A minibinder against a Bacillus abortive infection family protein

Our target is an abortive infection family protein from Bacillus, and the chain we are working with may be just one domain of it.

Here is the target sequence: MVVIRLPLNDEIAVAISQVVNDATPVPTRKPSHADIESLVYRYKLVDGDPNLHGYSYGKAKRVNAILNWAIEYDLDAGEAFISALLSQIKGLGGFRQESPNYVGEEAIQNLKSSFEGEGISLASDGTVTPIVLDNFTDIEVEKFLEAYIRRAKKGASDAALLAGTSKDLLESVAAHVITRMLGNYPQKNFPTLLGLAFHLLGLSTPSTEGSNPLTKRLEISLYELGCAINNIRNKQGTGHGRPFLSNISNVEAKAAIESMGIISEYLLSKLIEKT

And here is the starting design, a minibinder of 94 residues: GISFRFALRRLFQYMFYLRRTSPPRERRKLQKVIDAFLRFLGSDYEYMTEDELDENEADIEDYIDELDDGDARRRLHRLLRDFFNEARREVRAR

Modelled complex:
Amino acid sequence: MVVIRLPLNDEIAVAISQVVNDATPVPTRKPSHADIESLVYRYKLVDGDPNLHGYSYGKAKRVNAILNWAIEYDLDAGEAFISALLSQIKGLGGFRQESPNYVGEEAIQNLKSSFEGEGISLASDGTVTPIVLDNFTDIEVEKFLEAYIRRAKKGASDAALLAGTSKDLLESVAAHVITRMLGNYPQKNFPTLLGLAFHLLGLSTPSTEGSNPLTKRLEISLYELGCAINNIRNKQGTGHGRPFLSNISNVEAKAAIESMGIISEYLLSKLIEKT
Amino acid sequence: GISFRFALRRLFQYMFYLRRTSPPRERRKLQKVIDAFLRFLGSDYEYMTEDELDENEADIEDYIDELDDGDARRRLHRLLRDFFNEARREVRAR
Repeated sequence: MVVIRLPLNDEIAVAISQVVNDATPVPTRKPSHADIESLVYRYKLVDGDPNLHGYSYGKAKRVNAILNWAIEYDLDAGEAFISALLSQIKGLGGFRQESPNYVGEEAIQNLKSSFEGEGISLASDGTVTPIVLDNFTDIEVEKFLEAYIRRAKKGASDAALLAGTSKDLLESVAAHVITRMLGNYPQKNFPTLLGLAFHLLGLSTPSTEGSNPLTKRLEISLYELGCAINNIRNKQGTGHGRPFLSNISNVEAKAAIESMGIISEYLLSKLIEKT
Repeated sequence: GISFRFALRRLFQYMFYLRRTSPPRERRKLQKVIDAFLRFLGSDYEYMTEDELDENEADIEDYIDELDDGDARRRLHRLLRDFFNEARREVRAR
């Protein structure tokens, strides 16, 4: 399973704060205030925790305050914190209906809905996966591609490959560009597909341009980088545990994922200008 | 070569222009032209004989002939012929 980096926004903060709330008639639910505080220290969110600054908030209000602070001042720490918090809730039985720590169907549904807006599917058992893009309109597909792009730009490895497909993010964006402009796209190898998308958007590739202004060098470099990223991708049909070949370092993989997001965003922005 | 990709770009740009500017009835006919050409691009056209290329060109030209716009028909025929001439040139060079 690819490790999913969970997004954090205002809606998600509210949904997560409700999952830690105590339930009636069960007077206390794990994680405890001590468990929450341990995560606050681990992820360096002390400045955002009101209970460490003279307040006595309940768990829901405490977590909401921590997450609102993180959204404003340290989003990466907030995202790591909610990932750890949800993993802990899952391990403590928060998603198992028969557990004394069960968080409740309404809280789970609110959480599912909040993550769906960021292209993340949360199963009833607490398992998170990127949303599989099928049977959606072009507008819905574009919305979810934008969510994948946001996560890829943050280096999230789960954004490199669209869930339930063998297509990487950039391949899917290239196909989307061609489909939006011409109503369909050809089944062809990645360099050809990417090149067709570039040509439709009026962007240069190495084979079409001579000496050009600096803008042309950027376009050509983006095309070549997209092809290079595709060349190092793990294209095995079984077990996609890593998005790239095993000889690719973590530093290289992170750069590739972030670059994939940048190129994808550039193409979608150009498409919007043309349509 | 460079001429091949240039011919492809010109054809694509004109197809996009027509798709954007044509009324709905004509756009449906145009989409058949585009779909046929995209199917050709998705095939193993690099390994086709010149006769196979001629057959594919003729099939696409049949769709072009269904368009109502005479100027669009003439331009698409010219751009398509330019593209297939470059494709044939590449087959001869093998």

The site on the target has two helical stretches, each followed by a loop. One helix presents Met181 and Leu182 and leads into a loop carrying Asn184, Tyr185, Pro186 and Lys188. The other presents Leu196, His199 and Leu200 and leads into a more polar loop running from Gly202 to Gly210. So we have a largely hydrophobic patch, bordered by polar side chains and backbone groups.

The binder meets this surface with two helices. The first carries Arg5, Leu8, Arg9, Phe12, Phe16 and Arg19. The second carries Gln31, Ile34, Leu38 and Leu41, and the loop after it brings Ser43 and Glu46 up to the target's Lys188.

We compare each variant with the baseline, meaning the best design up to that point. The structures, and every judgment of whether a change strengthens, weakens or maintains binding, come from computation and not from measurement.

We begin with leucine in place of the binder's Phe12, and by the model this variant is far less likely to bind. The phenylalanine ring lies against three target leucines, Leu182, Leu196 and Leu200. A smaller side chain may leave that patch underfilled in this design, but the variant has no reliable placement on the target, so we have no new contacts to inspect.

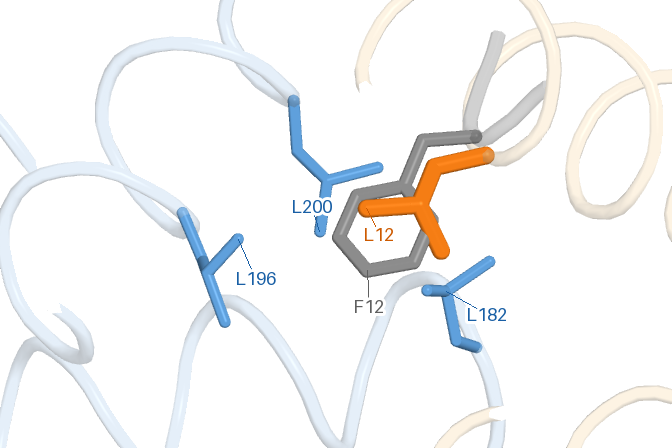
Leucine (new, orange) in place of Phe12 (old, gray), overlaid on the earlier pose, with the target's Leu182, Leu196 and Leu200 in blue. Throughout, dashed lines are the polar contacts of just the one model drawn; the discussion ignores those that don't recur across predictions.

Next comes glutamate in place of Arg5, which is predicted to destabilize the complex severely. The arginine rests against the target's Ser207, whereas with glutamate the model finds no convincing way to seat the binder. The replacement shortens the side chain and reverses its charge, and a negative charge may be unwelcome beside this loop.

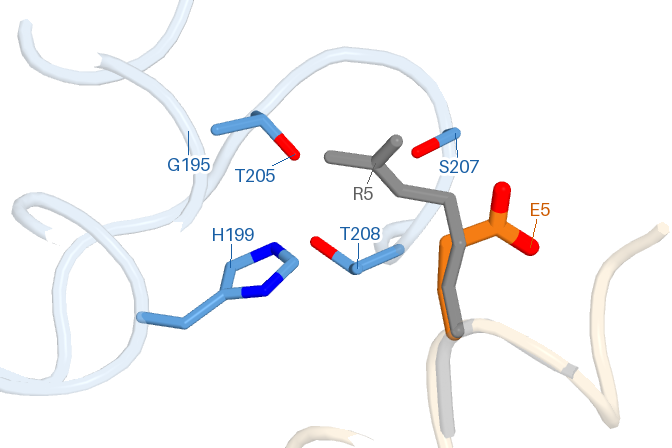
Glutamate in place of Arg5, overlaid on the earlier pose, with the target's Gly195, His199, Thr205, Ser207 and Thr208.

Now take glycine in place of Arg5. This variant is predicted to bind far more tightly, and it becomes the baseline. Where arginine leans on the target's Ser207, glycine only grazes His199, Ser207 and Thr208. Since glycine has no side chain to offer, the gain plausibly comes from removing an arginine that fits poorly. A residue can touch the target and still be a liability.

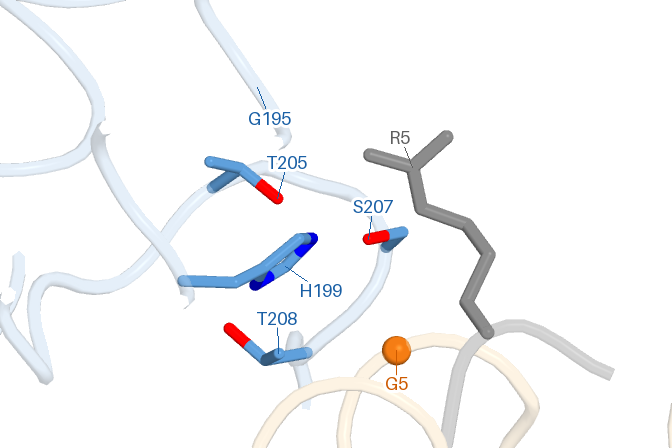
Glycine in place of Arg5, near the target's His199, Ser207 and Thr208.

With Gly5 carried forward, we try leucine in place of Phe16 together with aspartate in place of Glu46. The pair is expected to hurt a great deal. Phe16 contacts the target's Met181, Lys274 and Thr275, while leucine keeps Met181 and turns to Leu182 and Leu200. Aspartate, one carbon shorter than glutamate, loses the salt bridge to the target's Lys188. The binder's Arg9 also stops packing against His199 and Gly202. The missing salt bridge is a reasonable suspect, but we cannot separate the two replacements.

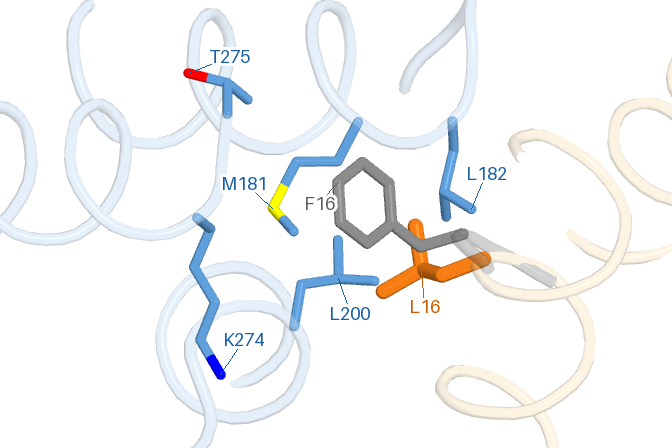
Leucine in place of Phe16, with the target's Met181, Leu182, Leu200, Lys274 and Thr275.

The next variant has isoleucine in place of Leu8 and glycine in place of Leu41, and the model makes it much less likely to bind. In the baseline both leucines touch the target's Leu196, and Leu8 also reaches His199. The variant cannot be positioned with confidence. Isoleucine branches closer to the backbone, and glycine removes a side chain and can loosen a helix, so either might spoil the packing around Leu196.

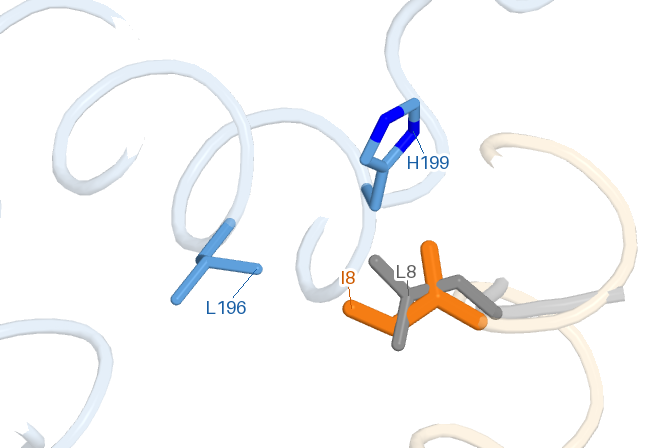
Isoleucine in place of Leu8, overlaid on the earlier pose, with the target's Leu196 and His199.

What about arginine in place of Leu41, with tyrosine in place of Gly42? Predicted binding is far weaker. Arginine gives up the leucine's contact with the target's Leu196 and finds no lasting partner. Tyrosine, where glycine only skimmed the loop, lies against the target's Pro186, Lys188, Thr192 and Leu196, and its backbone hydrogen bonds to Lys188. But the binder shifts, and its Leu8 comes off Leu196. The new contacts may come at the cost of the original fit, though neither replacement can be blamed alone.

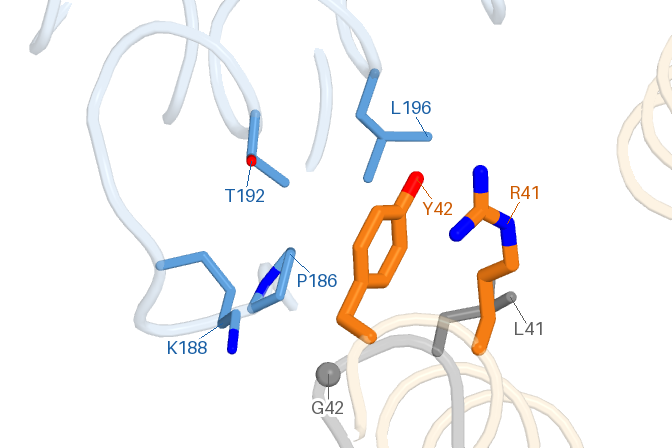
Arginine in place of Leu41 and tyrosine in place of Gly42, with the old binder overlaid on the new pose beside the target's Pro186, Lys188, Thr192 and Leu196.

Alanine in place of Leu8 is predicted to destabilize the complex greatly. Leucine spans the target's Leu196 and His199, and with only a methyl group there, no dependable complex emerges. As a single replacement, this points more directly to a need for hydrophobic bulk at position 8.

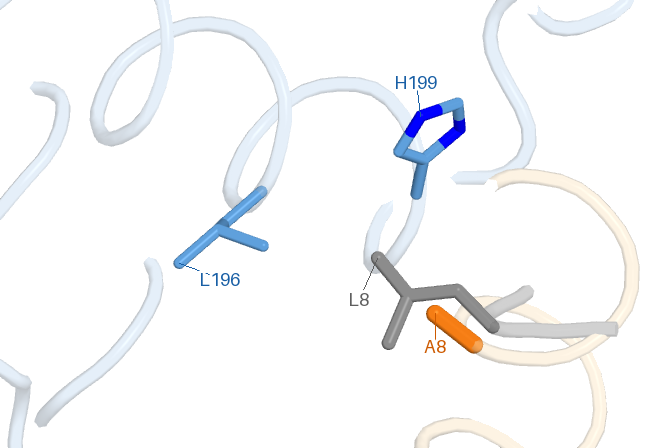
Alanine in place of Leu8, overlaid on the earlier pose, with the target's Leu196 and His199.

With leucine in place of Gly42, the design is far less likely to bind, by the model. Glycine sits in light contact with the target's Pro186, Gln187 and Lys188, and the leucine variant has no trustworthy pose. Together with the shift in the tyrosine variant, this suggests that the second helix passes too close to the target's loop to accommodate a large side chain.

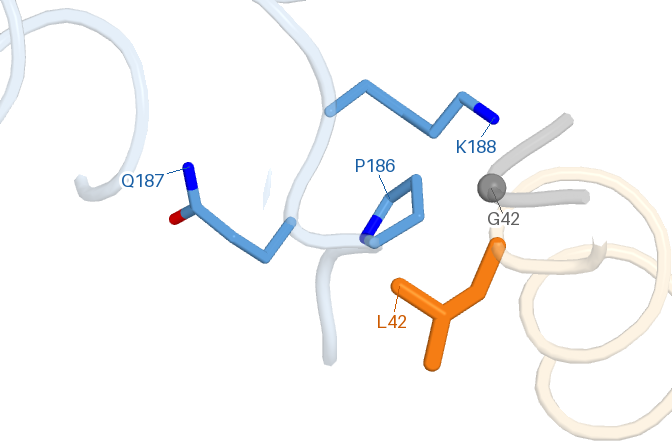
Leucine in place of Gly42, beside the target's Pro186, Gln187 and Lys188.

One residue along, isoleucine in place of Ser43 is expected to hurt badly. Serine uses its backbone to hydrogen bond with the target's Lys188. Isoleucine has the same backbone groups, yet the binder's placement becomes uncertain. Perhaps a bulky nonpolar side chain disfavors the loop shape that presents them.

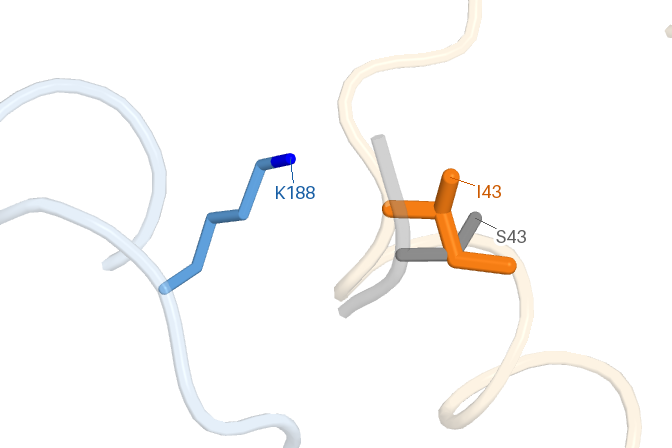
Isoleucine in place of Ser43, overlaid on the earlier pose, with the target's Lys188.

Back on the first helix, arginine in place of Phe16 gives a variant predicted to bind more weakly. Arginine still touches the target's Met181, but trades the ring's packing against Lys274 and Thr275 for a hydrogen bond to the Lys274 backbone. Among other rearrangements, the binder's Arg9 loses its packing against His199 and Gly202. A long, charged residue may be a poor match for the nonpolar surface at Met181.

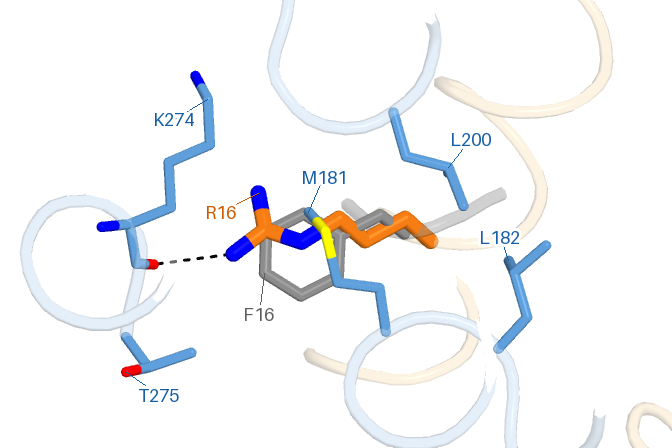
Arginine in place of Phe16, with the target's Met181, Leu182, Leu200, Lys274 and Thr275.

Threonine in place of Ser43 leaves predicted binding about the same, so the baseline keeps serine. Both make the backbone hydrogen bond to the target's Lys188. Threonine is branched like isoleucine but is smaller and retains a hydroxyl, which suggests that size or polarity matters here more than branching.

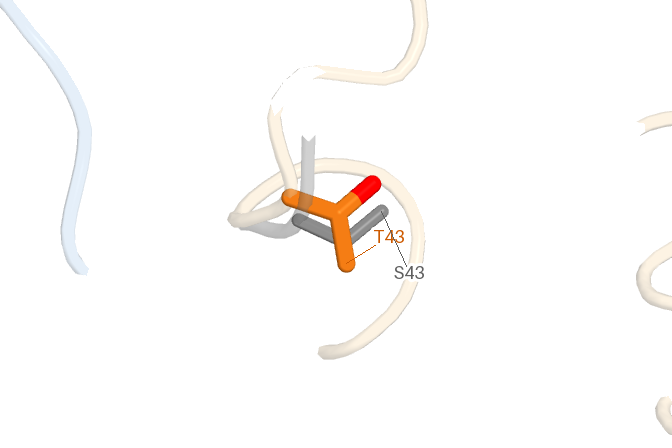
Threonine in place of Ser43, with no target residue near enough to be drawn.

Then we have tyrosine in place of Leu41, which is expected neither to help nor to hurt, and is not carried forward. Leucine touches the target's Leu196, while tyrosine lies against Pro186 and Thr192. Elsewhere the binder's Leu38 gains Tyr185 and its Leu8 loses Leu196. Position 41 seems able to take another large, uncharged side chain, with gains and losses roughly balancing.

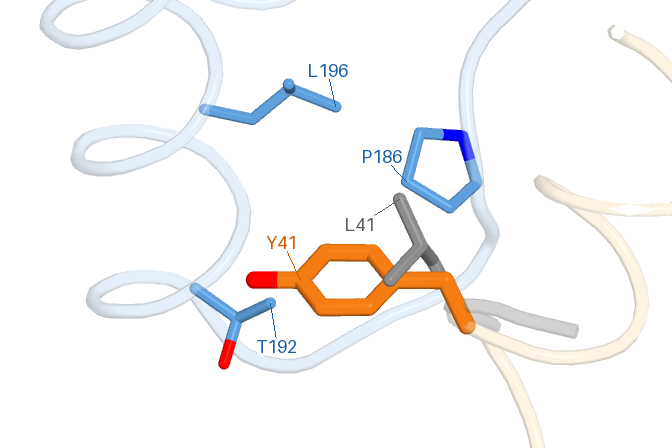
Tyrosine in place of Leu41, with the target's Pro186, Thr192 and Leu196.

Serine in place of Phe6 makes little difference to the predicted stability of the complex, and the baseline stands. The ring rests on the target's Thr208, which serine hardly reaches. That so large a side chain can go suggests that this peripheral contact contributes little.

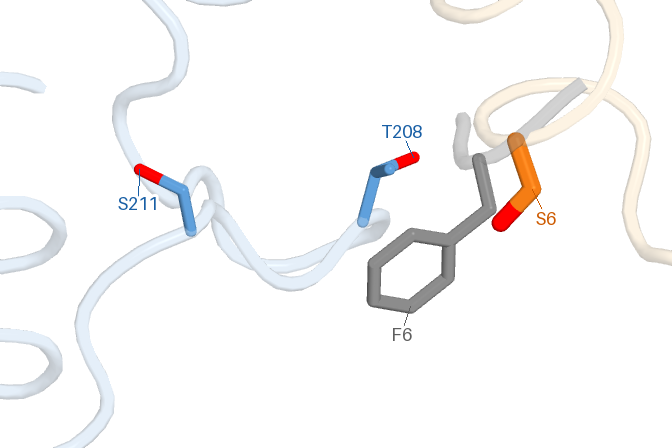
Serine in place of Phe6, near the target's Thr208 and Ser211.

Now consider glutamine in place of Gly5, along with alanine in place of Phe16. The pair is predicted to stabilize the complex, and both enter the baseline. Where glycine made only glancing contacts, glutamine hydrogen bonds to the target's His199 and rests against Ser207. Alanine keeps the contact with Met181 and lets go of Lys274 and Thr275. A neutral amide may suit position 5 better than charged arginine or glutamate, and position 16 apparently can do without a ring. We cannot tell which replacement brings the gain.

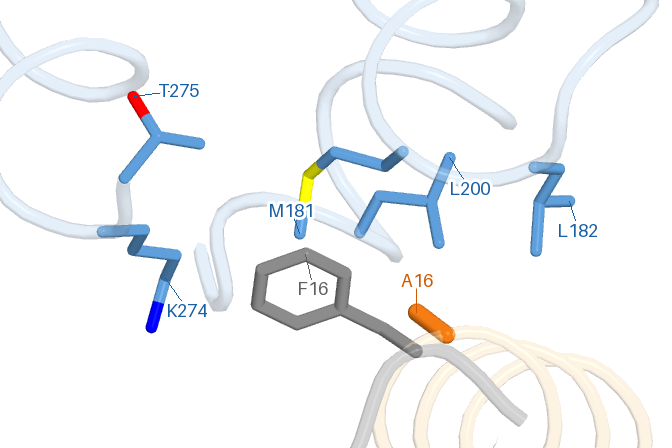
Alanine in place of Phe16, with the target's Met181, Leu182, Leu200, Lys274 and Thr275.

On this baseline we try leucine in place of Phe12. The variant is predicted to bind more tightly and becomes the new baseline. Like the ring, leucine contacts the target's Leu196 and Leu200, but it exchanges Leu182 for His199. The binder's Leu38 picks up Leu182, and its Arg9 gains hydrogen bonds to His199 and the backbone of Glu209. Remember that this same replacement is strongly unfavorable in the starting design. The two backgrounds differ only at positions 5 and 16, so its predicted effect depends on one or both, perhaps through how the first helix settles onto the target.

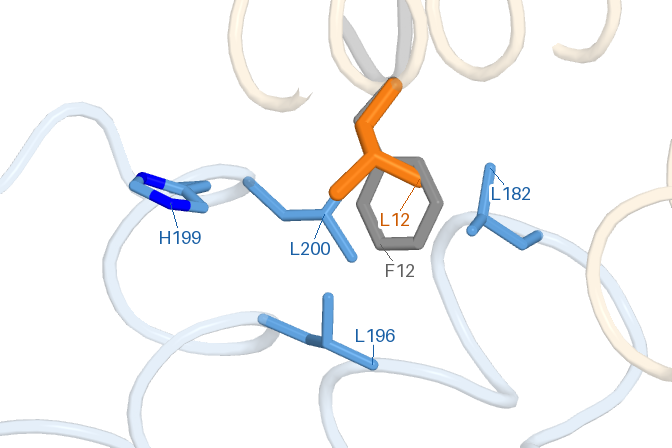
Leucine in place of Phe12, with the target's Leu182, Leu196, His199 and Leu200.

Leucine in place of Arg9 is expected to hurt, so arginine stays. Arginine packs against the target's His199 and Thr208 and hydrogen bonds to His199 and the backbones of Leu203 and Glu209. Leucine retains only the packing against His199, and the binder's Gln5, Leu8 and Leu12 each lose an interaction with that histidine too. The arginine's reach and hydrogen bond donors probably help hold this whole region in position.

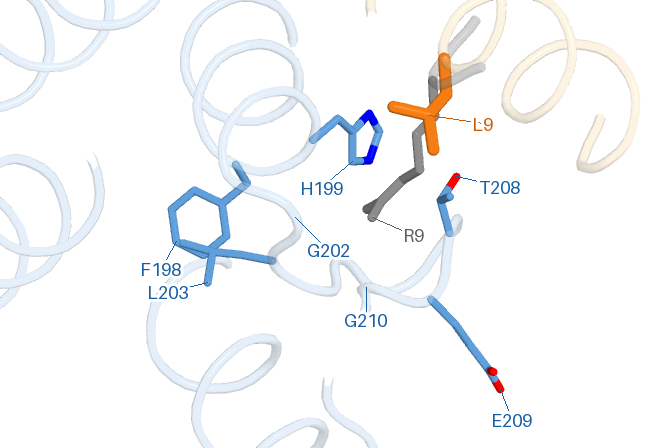
Leucine in place of Arg9, among target residues including His199, Leu203, Thr208 and Glu209.

The best design overall therefore has glutamine in place of Arg5, leucine in place of Phe12 and alanine in place of Phe16. By the model it is far more likely to bind than the starting design, and its interface is predicted with confidence.

Here is its sequence: GISFQFALRRLLQYMAYLRRTSPPRERRKLQKVIDAFLRFLGSDYEYMTEDELDENEADIEDYIDELDDGDARRRLHRLLRDFFNEARREVRAR

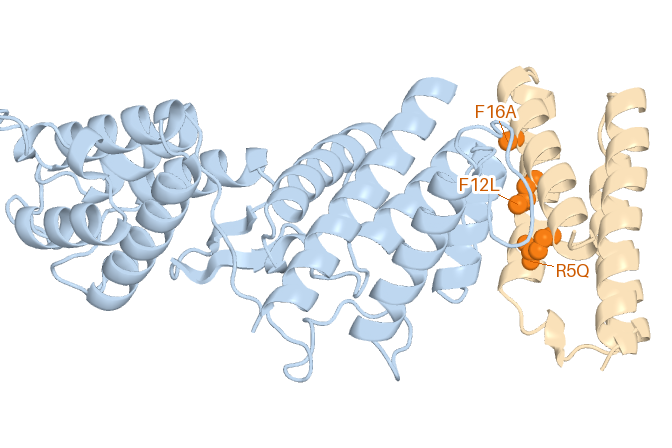
The whole final complex, with the target in pale blue, the binder in pale orange and the changed side chains, Gln5, Leu12 and Ala16, as orange spheres.

So what does this target want from a binder? The predictions favor a hydrophobic center, with binder leucines at positions 8 and 12 covering the target's Leu196, His199 and Leu200, and leucine at 41, where tyrosine is also tolerated. Leucine at 12 is favored in the company of glutamine at 5 and alanine at 16, but not in the starting background. Beside that center they favor hydrogen bonding to the target's His199, from a neutral glutamine at 5 and an arginine at 9 that also reaches the loop backbone.

Across the site, the binder's Ile34 and Leu38 cover the target's Leu182 while its Arg19 and Gln31 bond to nearby backbone, although no variant tests these four. Near the target's Lys188, the favored arrangement is glycine at 42, serine or threonine at 43, and a glutamate at 46 long enough to form the salt bridge.

The predictions argue against arginine or glutamate at 5, trimming position 8, swapping the arginine at 9 for a nonpolar residue, arginine at 16, and bulky hydrophobic residues at 42 or 43.